The starting design is a 70-residue helical minibinder with no well-defined position on its target, a SWIM-type domain-containing protein from bats (Chiroptera). All structures and binding effects described here are computed rather than measured, and may be mistaken.

Target sequence: MADALAAVTLPTVVEELLNEMAAAVQESARIPDEHLLSLKFIFGSSAIQALDLVDQQSVTLISSPSGRQVYQVLGSSGKTYICLASCHYCSCPAFAFSVLRKSDSLLCKHLLAVYLSQVMRTCQQLSVSDKQLTEILMQKKQKA

Starting binder sequence: NIPELFKELEKLIKEAEGSKFKNQAKYFKKRAKELRKIFEKTNDPKIEKLIAKILRLYIRLIKYFIELDQ

Here is the predicted structure of the unmutated complex.
């Protein structure tokens, strides 16, 4: 986990797709079928699972006065995971094994759900103190 | 120019099958076969345009995986 926290970038082609989707959602309040099919062909079942997480309002943006932001995602198992979208990171086991270690996926479903919630502008919002945000981050590290 | 996109993608898949990203290459190979079957059966220009877009996305992604292997 620690060494993989170095700056990891989202591939330009994925960023372009997400930007096209955001523009389309701004115009029509939904993701066009063309883009949904593109997500399915690129990410497989993870695309469907990520869309389900967004639809179930499982993605929460947590903000503090210092300007720090993290995403919390309630997984289908009931566990919560922390995503740092700015550094392309999720605390879930699939991110650690499939993305970082095996390099056979670009994203886990939780991180994809974060990016899709940004596209849809539908994530839950929670404001906390700087101390509370630190405790959330420290609690996840101790829980590992 | 969809036939040329298929040729380019198949060349890149073969290259990626020799890299540490061979599982991703196998996934793209399977999906490319499905796209080819759809392309051979369709007369609908909207479906052809979507196939071309997906093939260009695959080409860019597999080049990214090849670059990561280096």
């Amino acid at each position: 986990m620690a060494d993989a926290l170095a700056a990891v970038t989202l591939p330009t082609v994925v960023e372009e797709l997400l930007n096209e989707m955001a523009a389309a959602v701004q115009e029509s309040a939904r993701i066009p079928d063309e883009h949904l099919l593109s997500l399915k062909f690129i990410f497989g079942s993870s695309a469907i699972q990520a869309l389900d997480l967004v639809d179930q309002q499982s993605v929460t943006l947590i903000s503090s006065p210092s300007g720090r932001q993290v995403y919390q995602v309630l997984g289908s198992s009931g566990k919560t995971y922390i995503c740092l979208a700015s550094c392309h990171y999720c605390s879930c086991p699939a991110f650690a094994f499939s993305v970082l270690r095996k390099s056979d996926s670009l994203l886990c479903k939780h991180l994809l759900a974060v990016y899709l919630s940004q596209v849809m502008r539908t994530c839950q919002q929670l404001s906390v103190s700087d101390k509370q945000l630190t405790e959330i981050l420290m609690q996840k590290k101790q829980k590992a | 120019n969809i036939p040329e996109l298929f040729k380019e993608l198949e060349k890149l898949i073969k290259e990626a099958e020799g890299s540490k990203f061979k599982n991703q290459a196998k996934y793209f190979k399977k999906r490319a076969k499905e796209l080819r079957k759809i392309f051979e059966k369709t007369n609908d220009p909207k479906i052809e345009k979507l196939i071309a877009k997906i093939l260009r996305l695959y080409i860019r992604l597999i080049k990214y995986f090849i670059e990561l292997d280096q």

Each mutant is built from, and compared with, the best design up to that point, called the parent. Replacements always refer to the binder.

## Mutant 1: L61W

L61W puts a bulky indole in place of Leu61 in helix 3, which has no assignable contacts in the unplaced parent. Predicted binding is weakened relative to the parent. The mutant also lacks a reliable pose, so contacts cannot explain the decline, and Leu61 is retained.

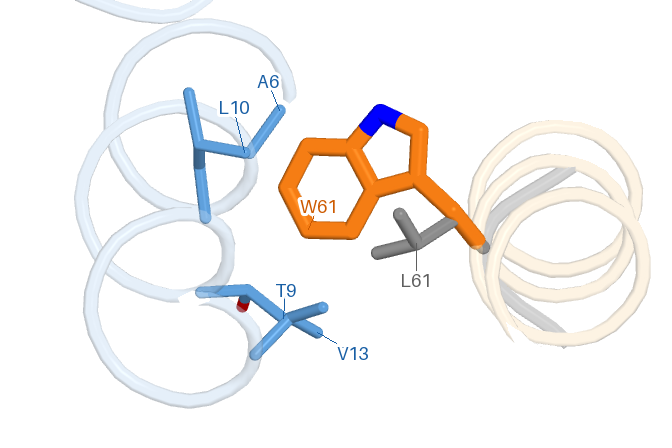
L61W near target Ala6, Thr9, Leu10 and Val13, with the parent laid onto the new pose; the old side chain is gray, the new one orange and target residues blue. Dashes in these pictures mark polar contacts in a single prediction; only those that persist from model to model count as bonds in the text.

## Mutant 2: R60K

R60K exchanges guanidinium for an amine at Arg60 in helix 3, whose partners are likewise undefined. Introducing it decreases the computed affinity. No dependable pose emerges. Since the charge is conserved, arginine's reach or hydrogen-bonding capacity may matter, and Arg60 stays.

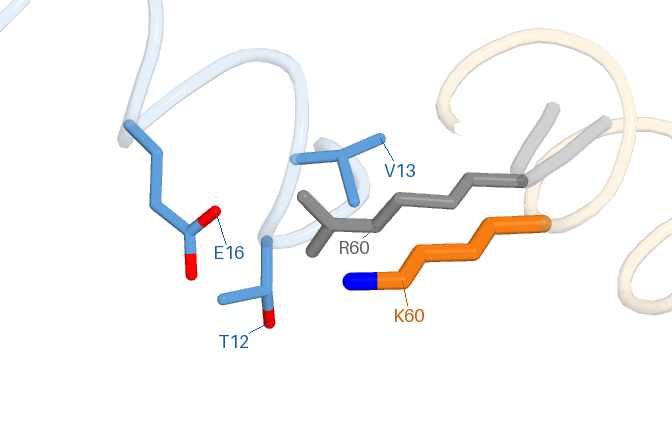
R60K with target Thr12, Val13 and Glu16.

## Mutant 3: L61K

L61K places a positive charge at Leu61, still without known partners. The likely effect is that binding gets weaker. The binder's placement remains uncertain, and the parent is kept. Together with L61W, this suggests a preference for a medium-sized aliphatic side chain here.

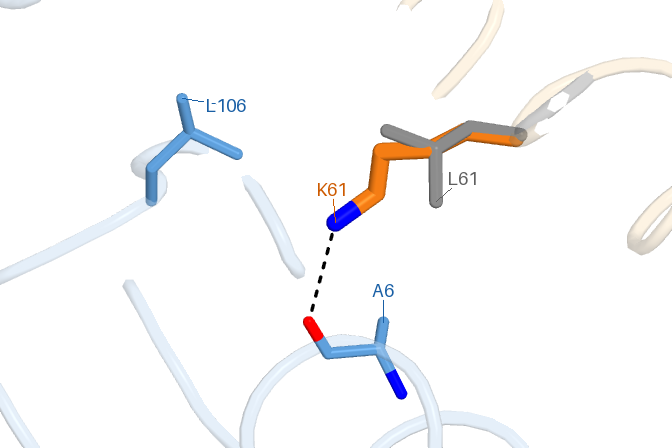
L61K near target Ala6 and Leu106, with the parent superimposed on the new pose.

## Mutant 4: K20R

K20R alters Lys20, a loop residue with no assignable contacts. The binder bearing it is predicted to outperform the parent. A defined pose now appears, in which Arg20 only grazes target Ala7, Lys102 and Ser103. Such marginal contacts do not readily explain the gain. K20R is carried forward.

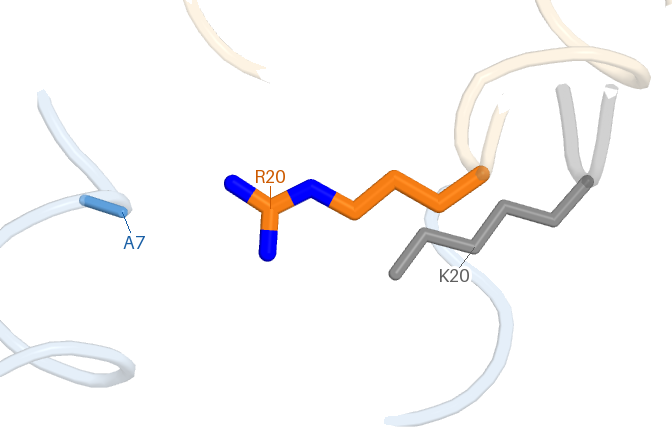
K20R with target Ala7.

## Mutant 5: I38Y and L50T

I38Y replaces Ile38 in helix 2, which makes no persistent contact, and L50T replaces Leu50 in helix 3, which rests against target Glu34 and Leu37. The pair enhances predicted affinity, and this mutant becomes the parent.

Tyr38 lies against target Leu37 and Phe41, while Thr50 keeps both of leucine's partners. The pose also shifts. Binder Tyr27 trades hydrogen bonds to the backbone of target Phe41 and Gly44 for one to the backbone of Ile42, and joins binder Phe28 against target Leu106. Binder Asn23 loses its hydrogen bond to target Asp104. Wider coverage of hydrophobic surface plausibly accounts for the gain, but neither replacement can be credited alone.

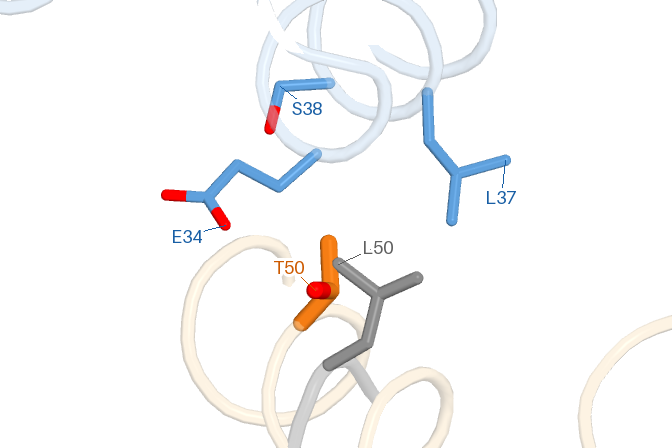
L50T with target Glu34, Leu37 and Ser38.

## Mutant 6: L35K

L35K introduces a charge at Leu35 in helix 2, which contacts target Phe41. Modelled binding is greatly weakened relative to the parent. The binder no longer adopts a reliable pose, probably because an ammonium group is costly to bury in this nonpolar contact. Leu35 is retained.

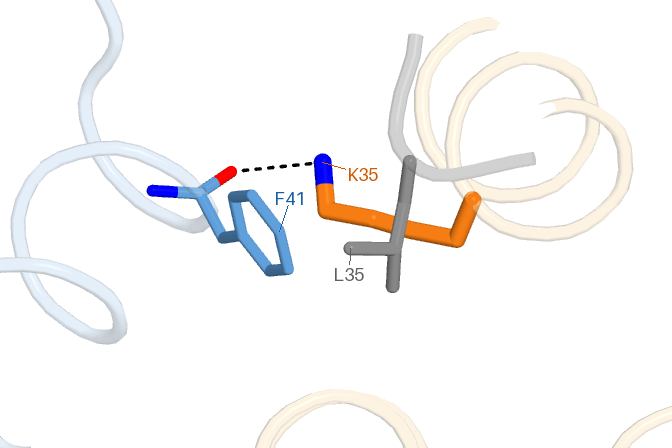
L35K with target Phe41.

## Mutant 7: Y38H

Y38H substitutes a smaller, more polar ring for Tyr38, which covers target Leu37 and Phe41. Introducing it sharply decreases predicted affinity. The defined pose is lost, suggesting that imidazole is a poor partner for this hydrophobic patch. The parent is kept.

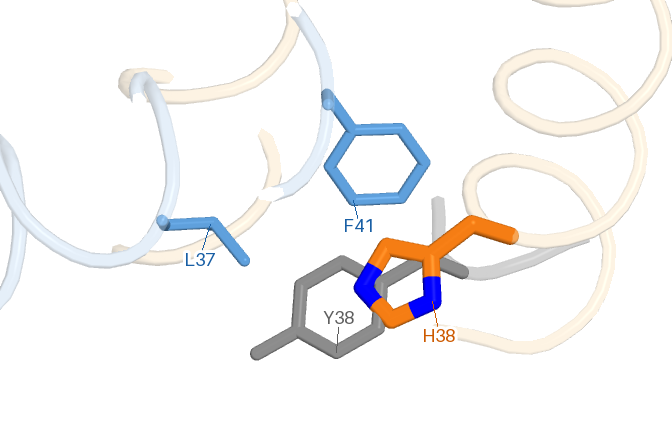
Y38H with target Leu37 and Phe41.

## Mutant 8: R31K and Y58R

R31K changes Arg31 in helix 2, which only brushes target Lys40, Phe41, Ile42 and Gly44. Y58R changes Tyr58 in helix 3, which sits against target Phe41 and Ile42 and hydrogen-bonds to the Phe41 backbone. The likely effect is that binding gets much weaker.

The mutant cannot be placed with confidence, and neither replacement is kept. Loss of the closely engaged tyrosine is the more plausible cause, although the two effects are not separated.

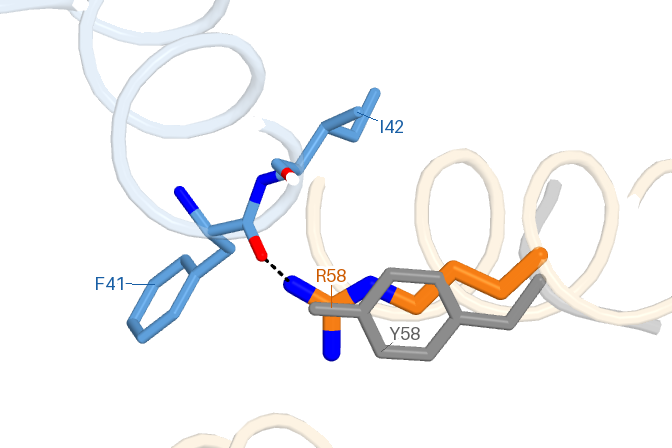
Y58R with target Phe41 and Ile42.

## Mutant 9: T50R

T50R installs a long cationic side chain at Thr50, which touches target Glu34 and Leu37. The resulting binder is predicted to underperform the parent. Arg50 keeps the contact with target Leu37 but loses Glu34, and forms no salt bridge despite the nearby acid. The site may suit a more compact, uncharged residue, and Thr50 stays.

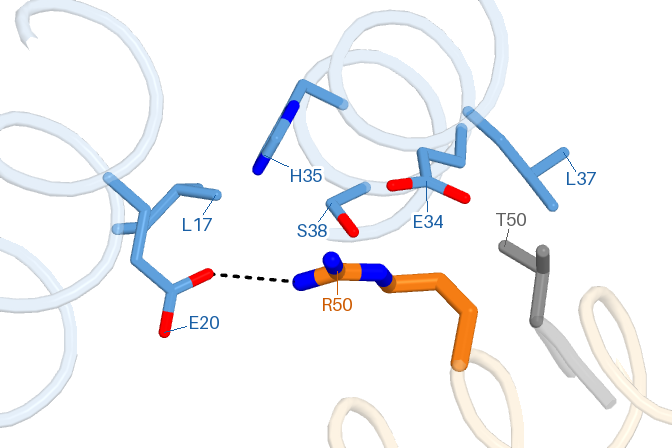
T50R with target Leu17, Glu20, Glu34, His35, Leu37 and Ser38.

## Mutant 10: L57V

L57V shortens Leu57 in helix 3, which contacts target Val13. The replacement greatly enhances computed affinity. Although smaller, Val57 touches both Val13 and Ile42 of the target. Its compact, beta-branched shape probably fits better between them and may let the helix seat more closely. L57V is carried forward.

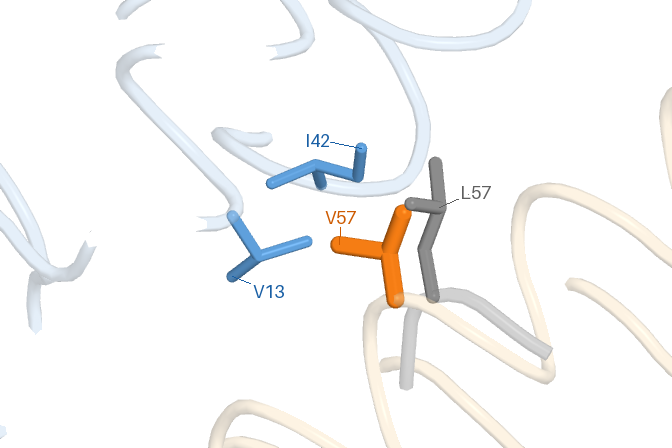
L57V with target Val13 and Ile42.

## Mutant 11: Q24K and K53R

Q24K replaces Gln24 in helix 2, which touches and hydrogen-bonds to target Ser103. K53R replaces Lys53 in helix 3, which forms a salt bridge with target Glu20. Predicted binding is essentially unchanged relative to the parent.

Lys24 leaves target Ser103 to lie against Leu106, and Arg53 preserves the salt bridge. Elsewhere, binder Tyr64 loses its hydrogen bond to the backbone of target Ala6. These changes may be minor or may offset one another, and the parent is kept.

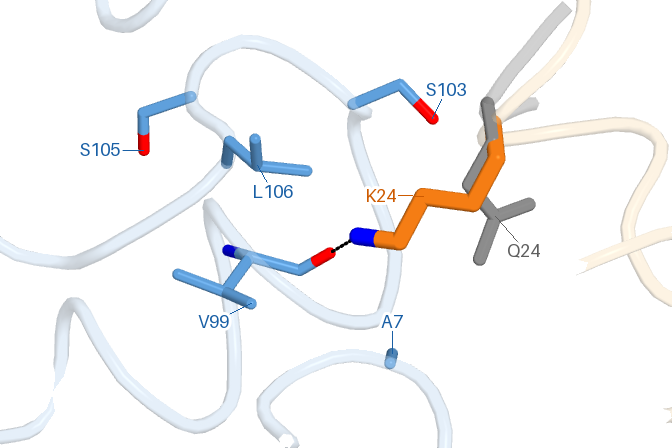
Q24K with target Ala7, Val99, Ser103, Ser105 and Leu106.

## Mutant 12: Y38W

Y38W enlarges the ring at Tyr38, the partner of target Leu37 and Phe41. Introducing it markedly decreases modelled affinity, so Tyr38 is retained.

Trp38 keeps both partners, but contacts change along helix 2. Binder Tyr27 gains hydrogen bonds to the backbone of target Phe41 and Gly44, and binder Arg31 settles against that same phenylalanine. Meanwhile, Tyr27 leaves target Ser105 and Leu106, and binder Phe28 also leaves Leu106. The indole may displace the helix from this target loop, at a cost the new hydrogen bonds do not repay.

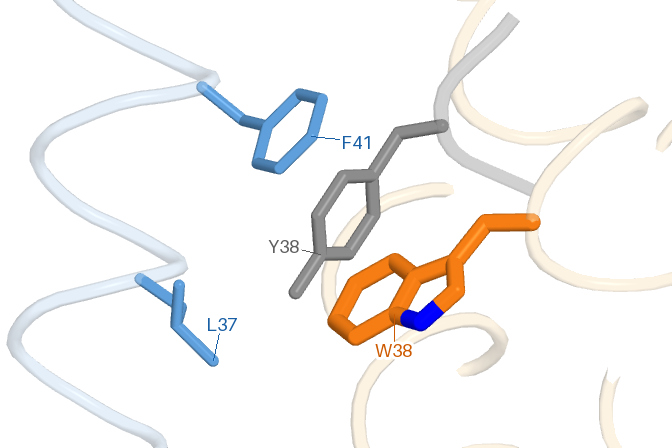
Y38W with target Leu37 and Phe41.

## Mutant 13: K53Y

K53Y puts a neutral aromatic residue in place of Lys53, the salt-bridge partner of target Glu20. The likely effect is that binding gets neither stronger nor weaker. Tyr53 gives up the ion pair and rests against target Leu17 and Ser38, while binder Tyr64 again loses its bond to target Ala6. The new packing may compensate for the lost interactions. The parent is unchanged.

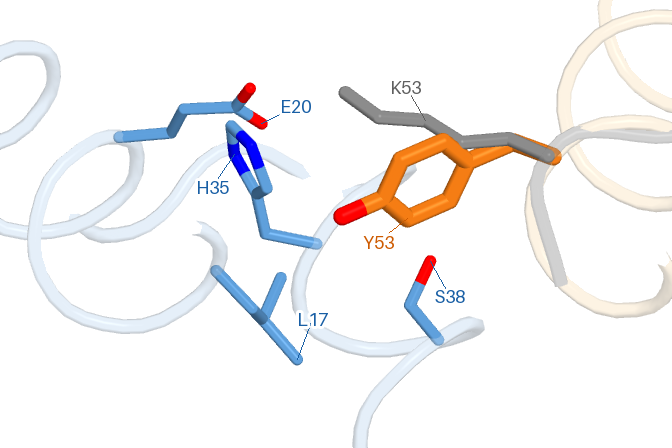
K53Y with target Leu17, Glu20, His35 and Ser38.

## Mutant 14: K53R

K53R, now alone, changes the cationic group that pairs with target Glu20. The binder bearing it is predicted to perform like the parent. Arg53 maintains the salt bridge, and the bond from binder Tyr64 to target Ala6 is once more absent. Either basic residue appears adequate, which implies that Q24K also has little effect in mutant 11. Lys53 stays.

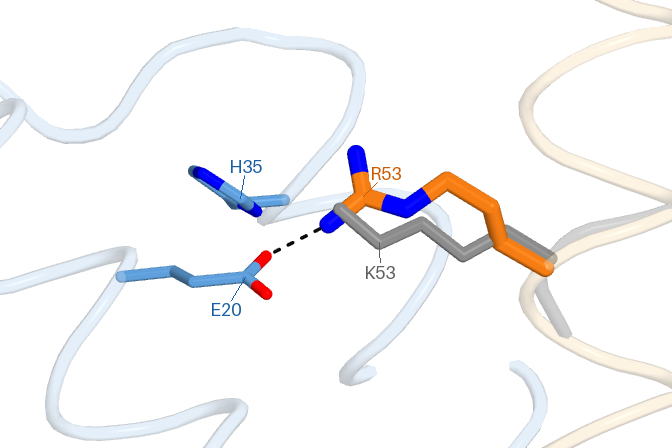
K53R with target Glu20 and His35.

## Mutant 15: I54W

I54W adds bulk at Ile54 in helix 3, which nestles against target Leu37, Ser38 and Phe41. The replacement severely reduces predicted affinity. No reliable pose remains, probably because a site already filled by isoleucine cannot accommodate an indole. Ile54 is retained.

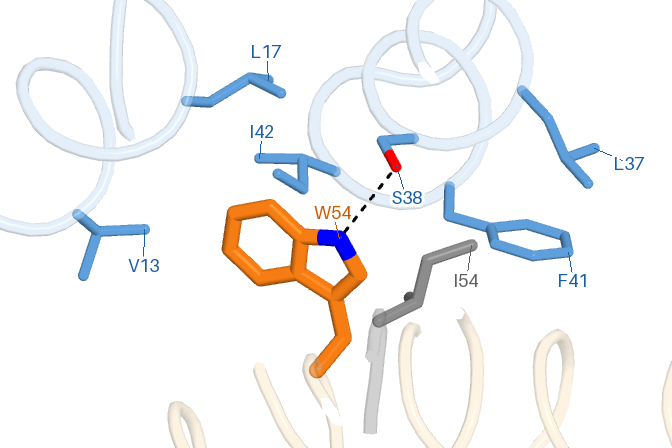
I54W with target Val13, Leu17, Leu37, Ser38, Phe41 and Ile42.

## Mutant 16: R20Y and Y38K

R20Y changes loop residue Arg20, which has no lasting target contact in this parent, and Y38K changes Tyr38, which lies on target Leu37 and Phe41. Computed binding is weakened relative to the parent, and neither replacement is kept.

Tyr20 likewise makes no persistent contact. Lys38 still reaches both target residues, presumably through its methylene groups, but may cover them less well than a tyrosine ring. A contribution from R20Y cannot be excluded.

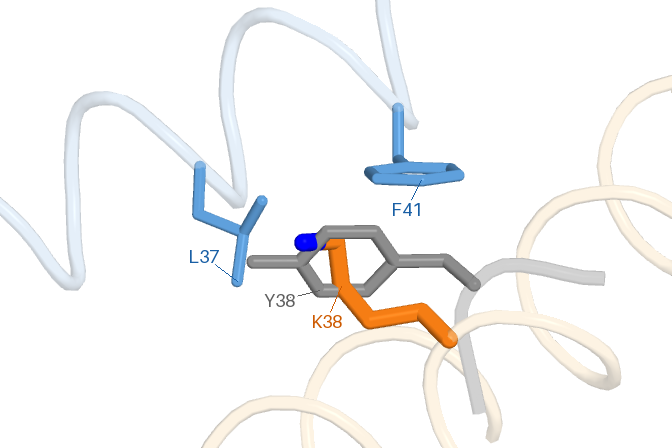
Y38K with target Leu37 and Phe41.

## Final design and target preferences

The best design is mutant 10, which carries K20R, I38Y, L50T and L57V. It has a confidently modelled interface and is predicted to bind far better than the starting design.

Final binder sequence: NIPELFKELEKLIKEAEGSRFKNQAKYFKKRAKELRKYFEKTNDPKIEKTIAKILRVYIRLIKYFIELDQ

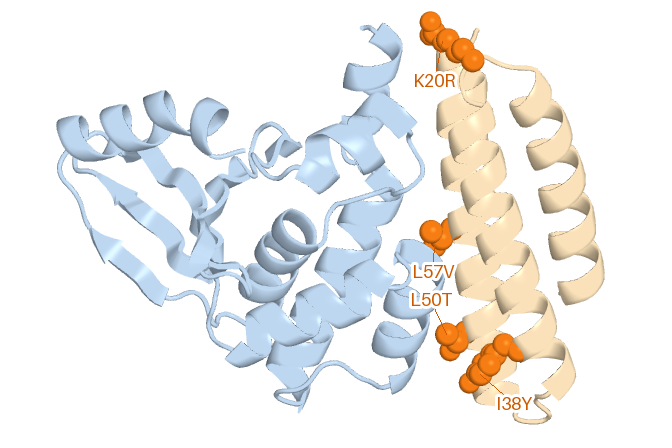
The final complex, with the target pale blue, the binder pale orange and side chains that differ from the start shown as orange spheres.

The predictions favor a binder whose helices 2 and 3 closely cover the hydrophobic surface formed by target Val13, Leu37, Phe41 and Ile42. On the binder, this means a nonpolar leucine at 35, tyrosine at 38, and compact branched residues at 54 and 57, with valine much preferred to leucine at 57. Tyrosine at 58 probably matters too, and threonine is preferred to arginine at 50.

Around this core, binder Asn23, Gln24, Tyr27 and Phe28 engage the target segment from Lys102 to Leu106, where aromatic contact with Leu106 appears worth preserving. Binder Arg60 pairs with target Glu16, and binder Leu61 covers target Pro11 and Val13, although both are varied only before a pose is defined. Binder position 53 accepts either a basic residue or tyrosine, and arginine is favored over lysine at 20 for no evident structural reason.

The predictions disfavor tryptophan at binder positions 38, 54 and 61, histidine at 38, lysine at 60, and positive charge in place of the hydrophobic contacts. They favor side chains that fit this surface closely over those that simply add bulk.